Designing an antibody Fv against a PqqD family protein from Bacillales

Target (residues unprefixed): MKPSRDVFVQYRVINGIKYIMKNYKVFQLDEIGEMIWDSLDGETTLQQIAEKVANTYDVDVETVHNDVEVYIQELLEKKLIEVE

Starting Fv (heavy chain H: and light chain L:, each numbered sequentially): VH: EVQLLESGGGLVQPGGSLRLSCAASGFTFNTGGASWVRQAPGKGLEWVSSIYFHNGRTYYADSVKGRFTISRDNSKNTLYLQMNSLRAEDTAVYYCARLTPTPGGVFYVMDVWGQGTTVTVSS VL: QAVLTQPASLSASPGASASLTCTLRSGINVGKKFIYWYQQKPGSPPQYLLRYHSDSLKQQGSGVPSRFSGSKDASANAGILLISGLQSEDEADYYCMILHKSGWVFGGGTKLTVL

Structure prediction before any mutation:
């Protein structure tokens, strides 16, 4: 799976809090969420994203992969990203 | 309101088997996960096992690998822990806990815990 | 060699502050880890208090008063739970926890006495 950001999703900072939004669907980004969002370029796999997060926070990649899958599914559900 | 209720504890002989249940209400097993955590009498907390609902993956502490199996029945909204080849050191209160992703982020938290059920492994 | 080490007990007076430490084993860098904190009163299940990685990556548990806060002491390789304005109901066991490799690991717990 190589997810890509929807090209018309808006990025906003409101009172220091980072958001992505489209059609009344709002998704808050913390530092990890922003790291993942920035990786959604249509060429980076879920495994590669999980490896980046796992290295940053010193956790086995397989464990992080579960969290990344859930996060990506949530973005897909809100139609903020696409997959081929 | 999210609630978890464990049952199935009791007295069992070494080498025996026991199945614990954790009835869940207020959420479904479609996202997130659940864990079993135990506490031996007068001791601290020990993580035992987790299951992640979206992909069904399971993880176990080394102390229970090959003996315990975590599972779920979505139609009954119930989590299970099958415990085989029980040993005296498995004597503990067993808690189930919900694994919840944090809003806007990654990494789960065990935020809601049941009351626990007591397992005693004794000759 | 324990993954997480907590002092067995700590005492503090009502109204004062308590600083509870959770020291990580050599070779595990506290700077990378989320440190989770749980409170447990006798006869009750643990309750989630908070987790702390950094000021930009932290979360307070639902209904947990702001007088509970997390921090880190990098020089000691330790997570810290600060409880300010101590109340008698804060007397409890406190556990830290991390995600390590593929599993969760708890510290041995600290019994906090408020006297």
């Amino acid at each position: 799976m190589k997810p890509s950001r929807d090209v018309f999703v808006q990025y906003r900072v409101i009172n220091g809090i980072k958001y992505i939004m489209k059609n009344y669907k709002v998704f808050q980004l913390d530092e990890i969420g922003e790291m993942i969002w920035d990786s959604l370029d249509g060429e980076t796999t879920l495994q590669q994203i999980a490896e980046k997060v796992a290295n940053t926070y010193d956790v086995d990649v397989e464990t992080v992969h579960n969290d990344v899958e859930v996060y990506i599914q949530e973005l897909l559900e809100k139609k903020l990203i696409e997959v081929e | 309101e999210v609630q978890l209720l464990e049952s199935g504890g009791g007295l069992v002989q070494p080498g025996g088997s026991l199945r614990l249940s954790c009835a869940a209400s207020g959420f479904t097993f479609n996202t997130g996960g659940a864990s079993w955590v135990r506490q031996a009498p007068g001791k601290g907390l020990e993580w035992v096992s987790s299951i992640y609902f979206h992909n069904g993956r399971t993880y176990y502490a080394d102390s229970v690998k090959g003996r315990f199996t975590i599972s779920r029945d979505n139609s009954k909204n119930t989590l299970y822990l099958q415990m085989n080849s029980l040993r005296a050191e498995d004597t503990a209160v067993y808690y189930c806990a919900r694994l919840t992703p944090t809003p806007g982020g990654v990494f789960y938290v065990m935020d809601v815990w049941g009351q626990g059920t007591t397992v005693t492994v004794s000759s | 060699q324990a993954v997480l080490t907590q002092p067995a007990s700590l005492s503090a007076s009502p109204g004062a502050s308590a600083s509870l430490t959770c020291t990580l084993r050599s070779g595990i860098n506290v700077g990378k880890k989320f440190i989770y904190w749980y409170q447990q009163k006798p006869g009750s299940p643990p309750q989630y208090l908070l987790r702390y990685h950094s000021d930009s990556l932290k979360q307070q548990g639902s209904g947990v008063p702001s007088r509970f806060s997390g921090s880190k002491d990098a020089s000691a390789n330790a997570g810290i739970l600060l409880i300010s304005g101590l109340q008698s109901e804060d007397e409890a066991d406190y556990y830290c926890m991390i995600l390590h490799k593929s599993g969760w690991v708890f510290g041995g717990g600290t019994k906090l006495t408020v006297l």

All structures and binding changes here are computed predictions, not measurements.

1. Problem: How does the mutant with H:p.Pro101Arg and L:p.Lys101Asn compare with the starting design in affinity? Solution: It is predicted to outperform it. In CDR-H3, H:Pro101 only grazes target Val70, whereas arginine reaches Glu74 to form a salt bridge. In CDR-L3, L:Asn101 keeps the lysine's backbone hydrogen bond with Asp60. The new charge pair plausibly helps, even as H:Phe107 loses its Val64 contact and its hydrogen bond to Asp67, but neither change is tested alone. This mutant becomes the working design.

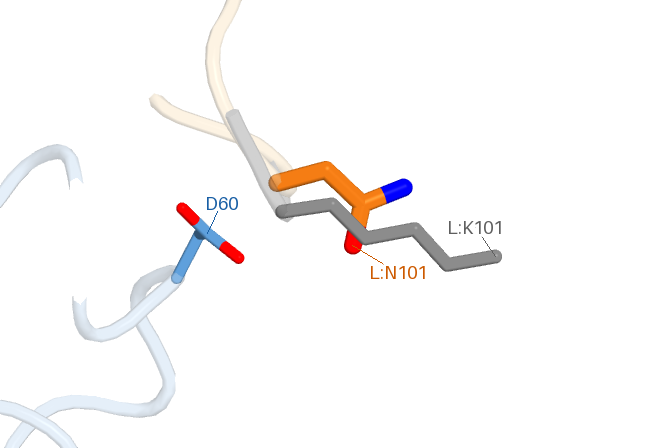
L:p.Lys101Asn beside Asp60, with the old side chain gray, the new one orange and the target blue. Throughout, dashed lines are the polar contacts of just the one model drawn; the discussion ignores those that don't recur across predictions.

2. Problem: Good or bad for binding: L:p.Leu57Asn? Solution: Bad, by prediction. The CDR-L2 leucine lies against target Asp30, Glu31, Ile32 and Tyr57. Asparagine hydrogen-bonds to Glu31 and Tyr57 but stays snug only against Glu31. The polar bonds apparently do not repay the lost nonpolar contact, so leucine stays.

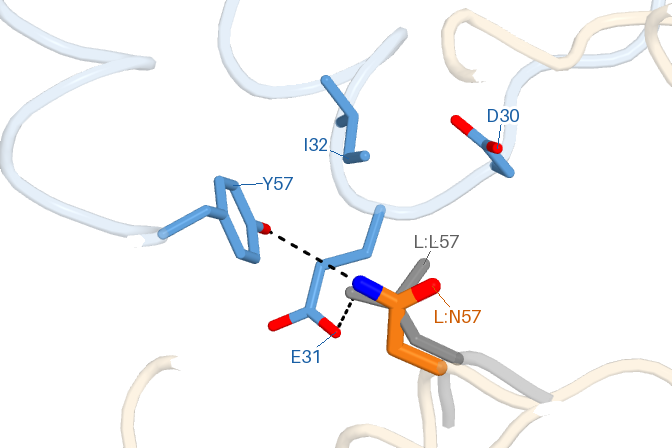
L:p.Leu57Asn with target Asp30, Glu31, Ile32 and Tyr57.

3. Problem: Could H:p.His54Asn with H:p.Arg57Ser weaken the interaction? Solution: Unlikely; predicted binding stays similar. In CDR-H2, H:Asn54 keeps the histidine's contact with Val70 and adds a hydrogen bond to Asn66. H:Arg57 only brushes Glu62 and Asn66 here, so shortening it to serine, which still brushes Asn66, probably sacrifices little. Neither change is kept.

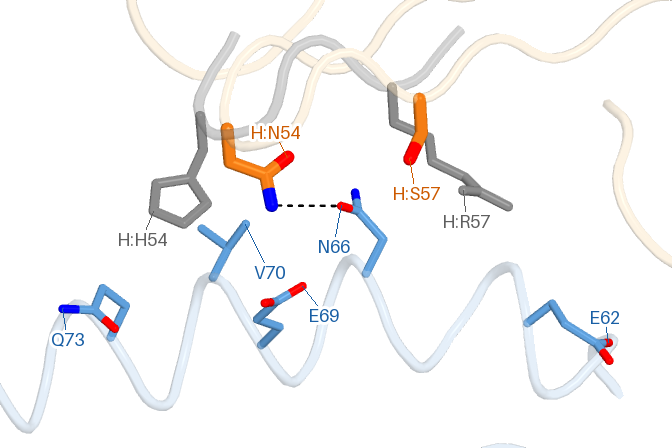
H:p.His54Asn and H:p.Arg57Ser with target Glu62, Asn66, Glu69, Val70 and Gln73.

4. Problem: If L:p.Lys32Asn were adopted, would it be worth keeping? Solution: No, modelled binding declines. The CDR-L1 lysine runs along target Thr56, Tyr57 and Asp58 and hydrogen-bonds to the backbone of Asn55. Asparagine retains only the Tyr57 and Asp58 contacts, probably because it is too short to reach the rest of this helix end. Lysine stays.

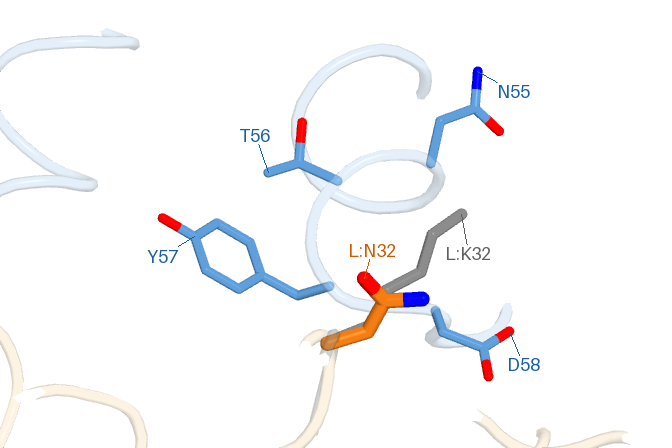
L:p.Lys32Asn with target Asn55, Thr56, Tyr57 and Asp58.

5. Problem: Should I expect H:p.Gly105Glu to boost binding? Solution: Yes, a boost is predicted. Glycine and glutamate alike make only glancing contact with Asp30 and Tyr71, so direct contacts do not explain it. The neighbouring H:Gly104 gains a backbone hydrogen bond to Glu74, suggesting that replacing a flexible glycine settles CDR-H3 into a more useful shape. The change joins the working design.

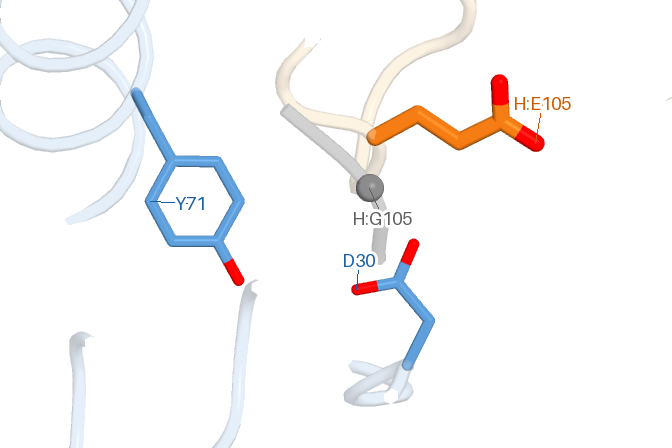
H:p.Gly105Glu with target Asp30 and Tyr71.

6. Problem: Does the H:p.Phe107Met mutant bind more tightly than the working design? Solution: No; predicted binding is far weaker. The CDR-H3 phenylalanine nestles among target Ile32, Val53, Tyr57 and Asp67, while methionine holds only Ile32. This largely nonpolar pocket seems to need the breadth of a ring, which a flexible chain lacks. Elsewhere, H:Arg57 gains a salt bridge with Glu62 and H:Tyr52 leaves Asn66. Phenylalanine stays.

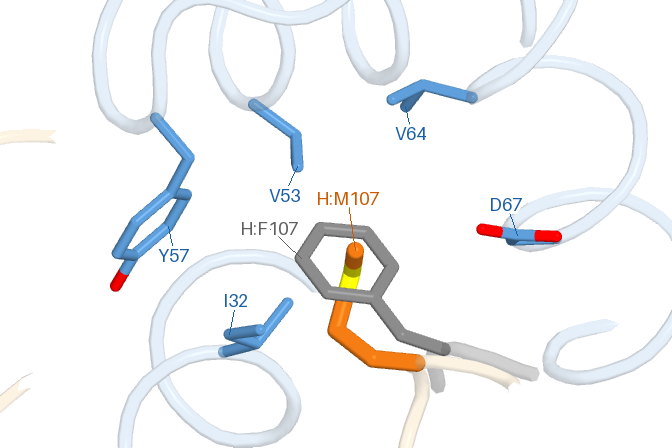
H:p.Phe107Met with target Ile32, Val53, Tyr57, Val64 and Asp67.

7. Problem: How does the L:p.Leu57Tyr mutant compare with the working design in affinity? Solution: It is predicted to fall far short. Tyrosine keeps all the leucine's partners and hydrogen-bonds to Asp30, as the H:Val106 backbone now does too. Across the interface, however, H:His54 loses its Asn66 contact and its bond to Glu69, and H:Tyr59 loses its bond to Asn66. The larger ring may fit locally at the expense of CDR-H2. Leucine is retained.

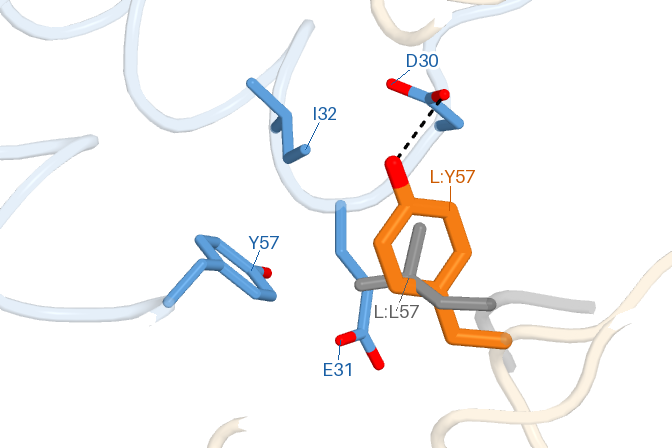
L:p.Leu57Tyr with target Asp30, Glu31, Ile32 and Tyr57.

8. Problem: Good or bad for binding: L:p.Phe34Asn? Solution: Very bad, by prediction. This CDR-L1 phenylalanine rests against target Ile32 and Tyr57. The mutant cannot be placed reliably on the target, so its contacts are unknown, but a small polar amide is presumably a poor substitute on that hydrophobic surface. The change is dropped.

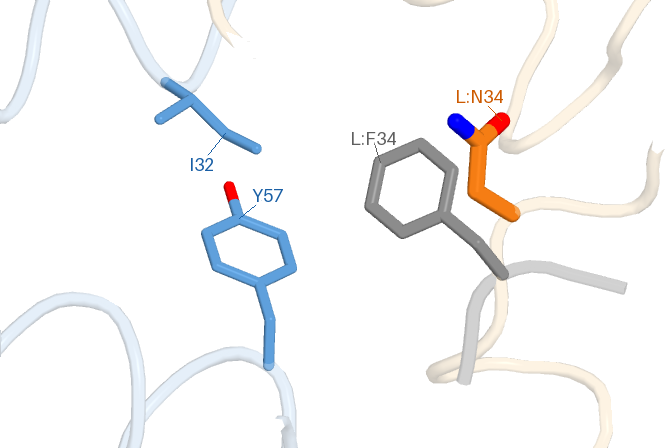
L:p.Phe34Asn with target Ile32 and Tyr57.

9. Problem: Could L:p.Leu99Ile weaken the interaction? Solution: Unlikely; it is expected to stay similar. The CDR-L3 leucine touches Val59 and Thr63, and isoleucine touches just Val59. An equally large nonpolar side chain seems to serve about as well. The working design is unchanged.

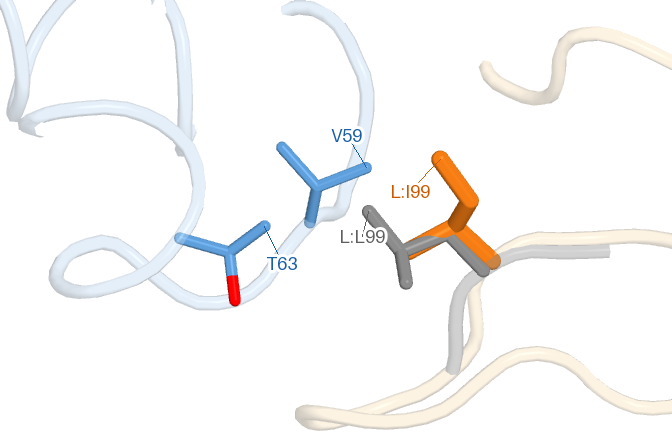
L:p.Leu99Ile with target Val59 and Thr63.

10. Problem: Would H:p.Arg57Gln with H:p.Tyr59Gln be worth keeping? Solution: Not especially; computed binding barely changes. Where arginine only skims the target, H:Gln57 leans on Glu62 and hydrogen-bonds to it and to Asn66. H:Gln59 trades the tyrosine's bond to Asn66 for one to Thr63. Such bonds may gain little over those the same groups make with water. Neither change is carried forward.

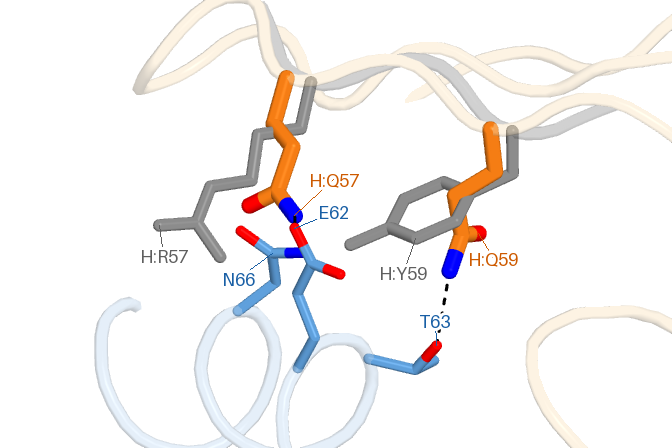
H:p.Arg57Gln and H:p.Tyr59Gln with target Glu62, Thr63 and Asn66.

11. Problem: Should I expect H:p.Arg101Tyr with L:p.Phe34Leu to boost binding? Solution: No, expect a large decline. H:Tyr101 touches Asp67 and Val70 but lacks the salt bridge to Glu74. L:Leu34 meets Thr63 instead of Ile32 and Tyr57, and the Fv shifts on the target. H:Phe107 and H:Tyr108 gain contacts, while H:Tyr59 and H:Gly104 lose hydrogen bonds. Either change could be responsible, and both are dropped.

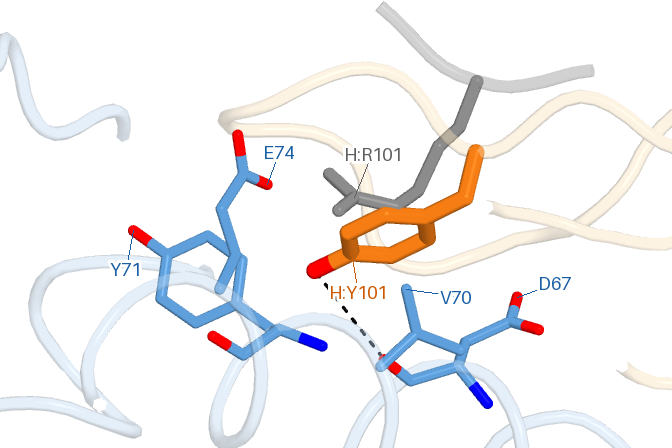
H:p.Arg101Tyr with target Asp67, Val70, Tyr71 and Glu74.

12. Problem: Does the L:p.His53Arg mutant bind more tightly than the working design? Solution: No; modelled binding is far weaker. Both side chains contact target Tyr57 from CDR-L2, but with arginine, L:Phe34 loses that tyrosine and L:Lys33 loses its salt bridge to Asp58. The long cation may disturb CDR-L1, at a cost that a new contact between H:Arg101 and Tyr71 does not offset. Histidine stays.

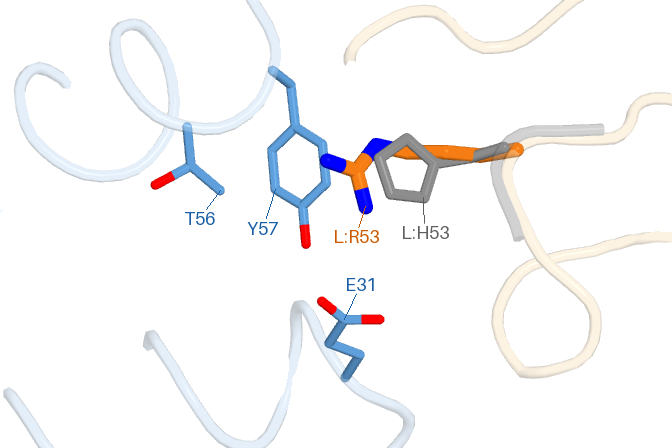
L:p.His53Arg with target Glu31, Thr56 and Tyr57.

13. Problem: How does the L:p.Leu99Trp mutant compare with the working design in affinity? Solution: It is predicted to outperform it. Tryptophan gives up Val59, keeps Thr63 and hydrogen-bonds to Asp60. Its indole offers a donor that leucine and isoleucine side chains lack, which may explain the gain. Other contacts move too: H:Arg57 pairs with Glu62, H:Tyr59 switches from Asn66 to Thr63 and L:Lys32 reaches Thr56, while H:Tyr52 leaves Asn66 and H:Val106 leaves Ile36. The change joins the working design.

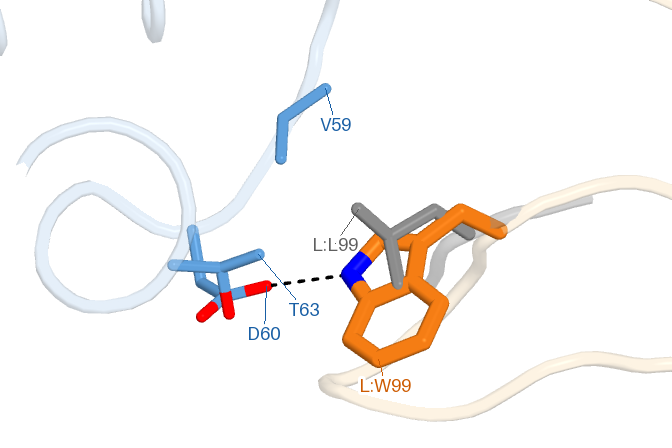
L:p.Leu99Trp with target Val59, Asp60 and Thr63.

14. Problem: Good or bad for binding: H:p.Arg57Tyr? Solution: Neither, by prediction. Tyrosine lies against Glu62 in place of the arginine's salt bridge. Together with the serine and glutamine mutants, this suggests a tolerant position where the charge pair adds little. Arginine stays.

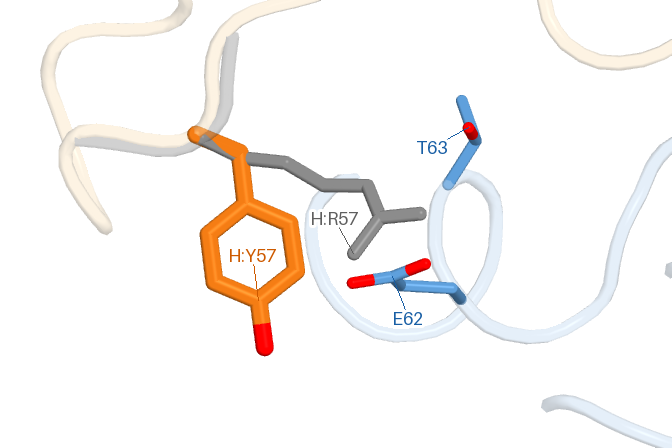
H:p.Arg57Tyr with target Glu62 and Thr63.

15. Problem: Could H:p.Arg101His with L:p.Trp99Leu weaken the interaction? Solution: Yes, it is predicted to. H:His101 loses the Glu74 salt bridge and scarcely reaches Val70. L:Leu99 regains Val59 but loses the bond to Asp60, and several CDR-H2 contacts rearrange. Undoing the favorable tryptophan could account for the decline by itself, so the histidine's share is uncertain. Neither change is kept.

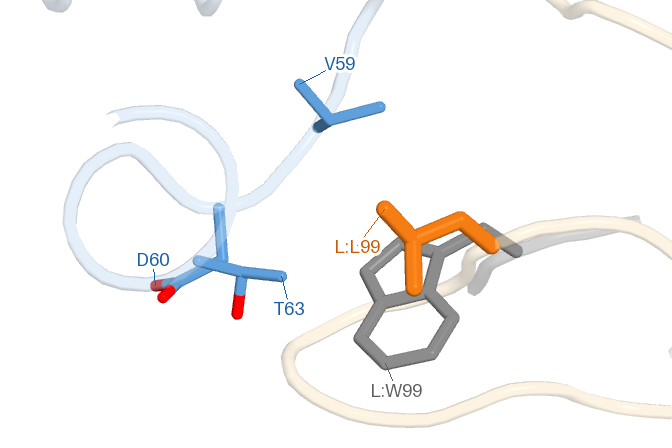
L:p.Trp99Leu with target Val59, Asp60 and Thr63.

16. Problem: If L:p.Ser56Asp were adopted, would it be worth keeping? Solution: Not especially; predicted binding hardly moves. The CDR-L2 serine hydrogen-bonds to Glu31, whereas aspartate puts a like charge beside it, and H:Arg57 also loses its salt bridge. These contacts look unfavorable and do not explain the neutral result. Serine stays.

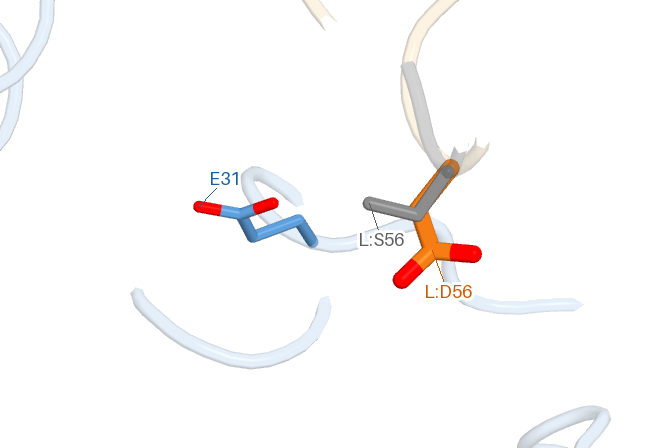
L:p.Ser56Asp with target Glu31.

17. Problem: Should I expect H:p.Val106Ile with L:p.His53Ile to boost binding? Solution: No, expect a decline. In CDR-H3, H:Ile106 keeps Ile32 and Asp67 but exchanges Tyr71 for Val68, while L:Ile53 still touches target Tyr57. Elsewhere, H:Phe107 loses Val53, H:His54 loses close contact with Glu69 and L:Lys32 loses Thr56. The new shapes may loosen the surrounding fit, though their effects cannot be separated. Both are dropped.

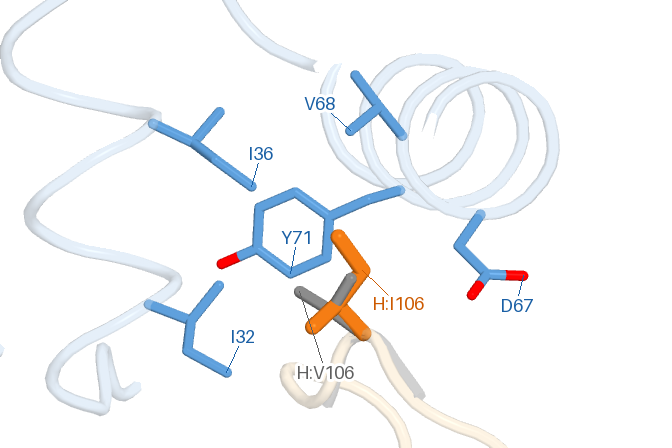
H:p.Val106Ile with target Ile32, Ile36, Asp67, Val68 and Tyr71.

The best design overall is mutant 13, which carries H:p.Pro101Arg, H:p.Gly105Glu, L:p.Leu99Trp and L:p.Lys101Asn. It is predicted to bind far better than the starting design, and its interface is modelled with confidence.

Final Fv: VH: EVQLLESGGGLVQPGGSLRLSCAASGFTFNTGGASWVRQAPGKGLEWVSSIYFHNGRTYYADSVKGRFTISRDNSKNTLYLQMNSLRAEDTAVYYCARLTRTPGEVFYVMDVWGQGTTVTVSS VL: QAVLTQPASLSASPGASASLTCTLRSGINVGKKFIYWYQQKPGSPPQYLLRYHSDSLKQQGSGVPSRFSGSKDASANAGILLISGLQSEDEADYYCMIWHNSGWVFGGGTKLTVL

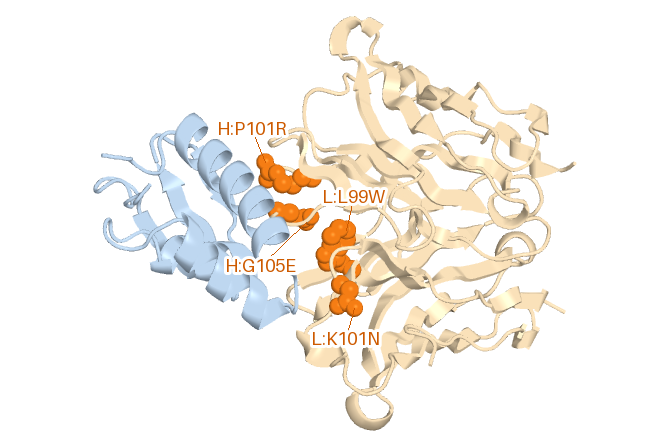
The final complex, with the target pale blue, the binder pale orange and the side chains that differ from the start as orange spheres.

What does this target want from a binder? Above all, the predictions favor well-fitted hydrophobic cover for target Ile32 and Tyr57: aromatic rings at H:Phe107 and L:Phe34, and a medium-sized aliphatic side chain at L:Leu57. L:His53 and H:Val106 adjoin this patch and are best left alone, although the valine is only varied alongside another change.

Around that core the target is acidic, and the predictions favor side chains that can reach it with a positive charge or a hydrogen-bond donor. L:Lys32 reaches the Asn55 backbone, L:Trp99 bonds to Asp60, and the unvaried L:Lys33 pairs with Asp58. H:Arg101 pairs with Glu74, though its benefit is seen only together with L:Asn101. Glutamate is favored over glycine at H:105, perhaps for loop shape. H:57 tolerates varied side chains, and extra hydrogen bonds from CDR-H2 bring no clear predicted gain.

The predictions argue against replacing the core rings, making L:57 either small and polar or bulky, shortening L:Lys32, and putting arginine at L:53 despite the target's acidity. They favor new polar contacts only where the fit around Ile32 and Tyr57, and across the rest of the interface, largely survives.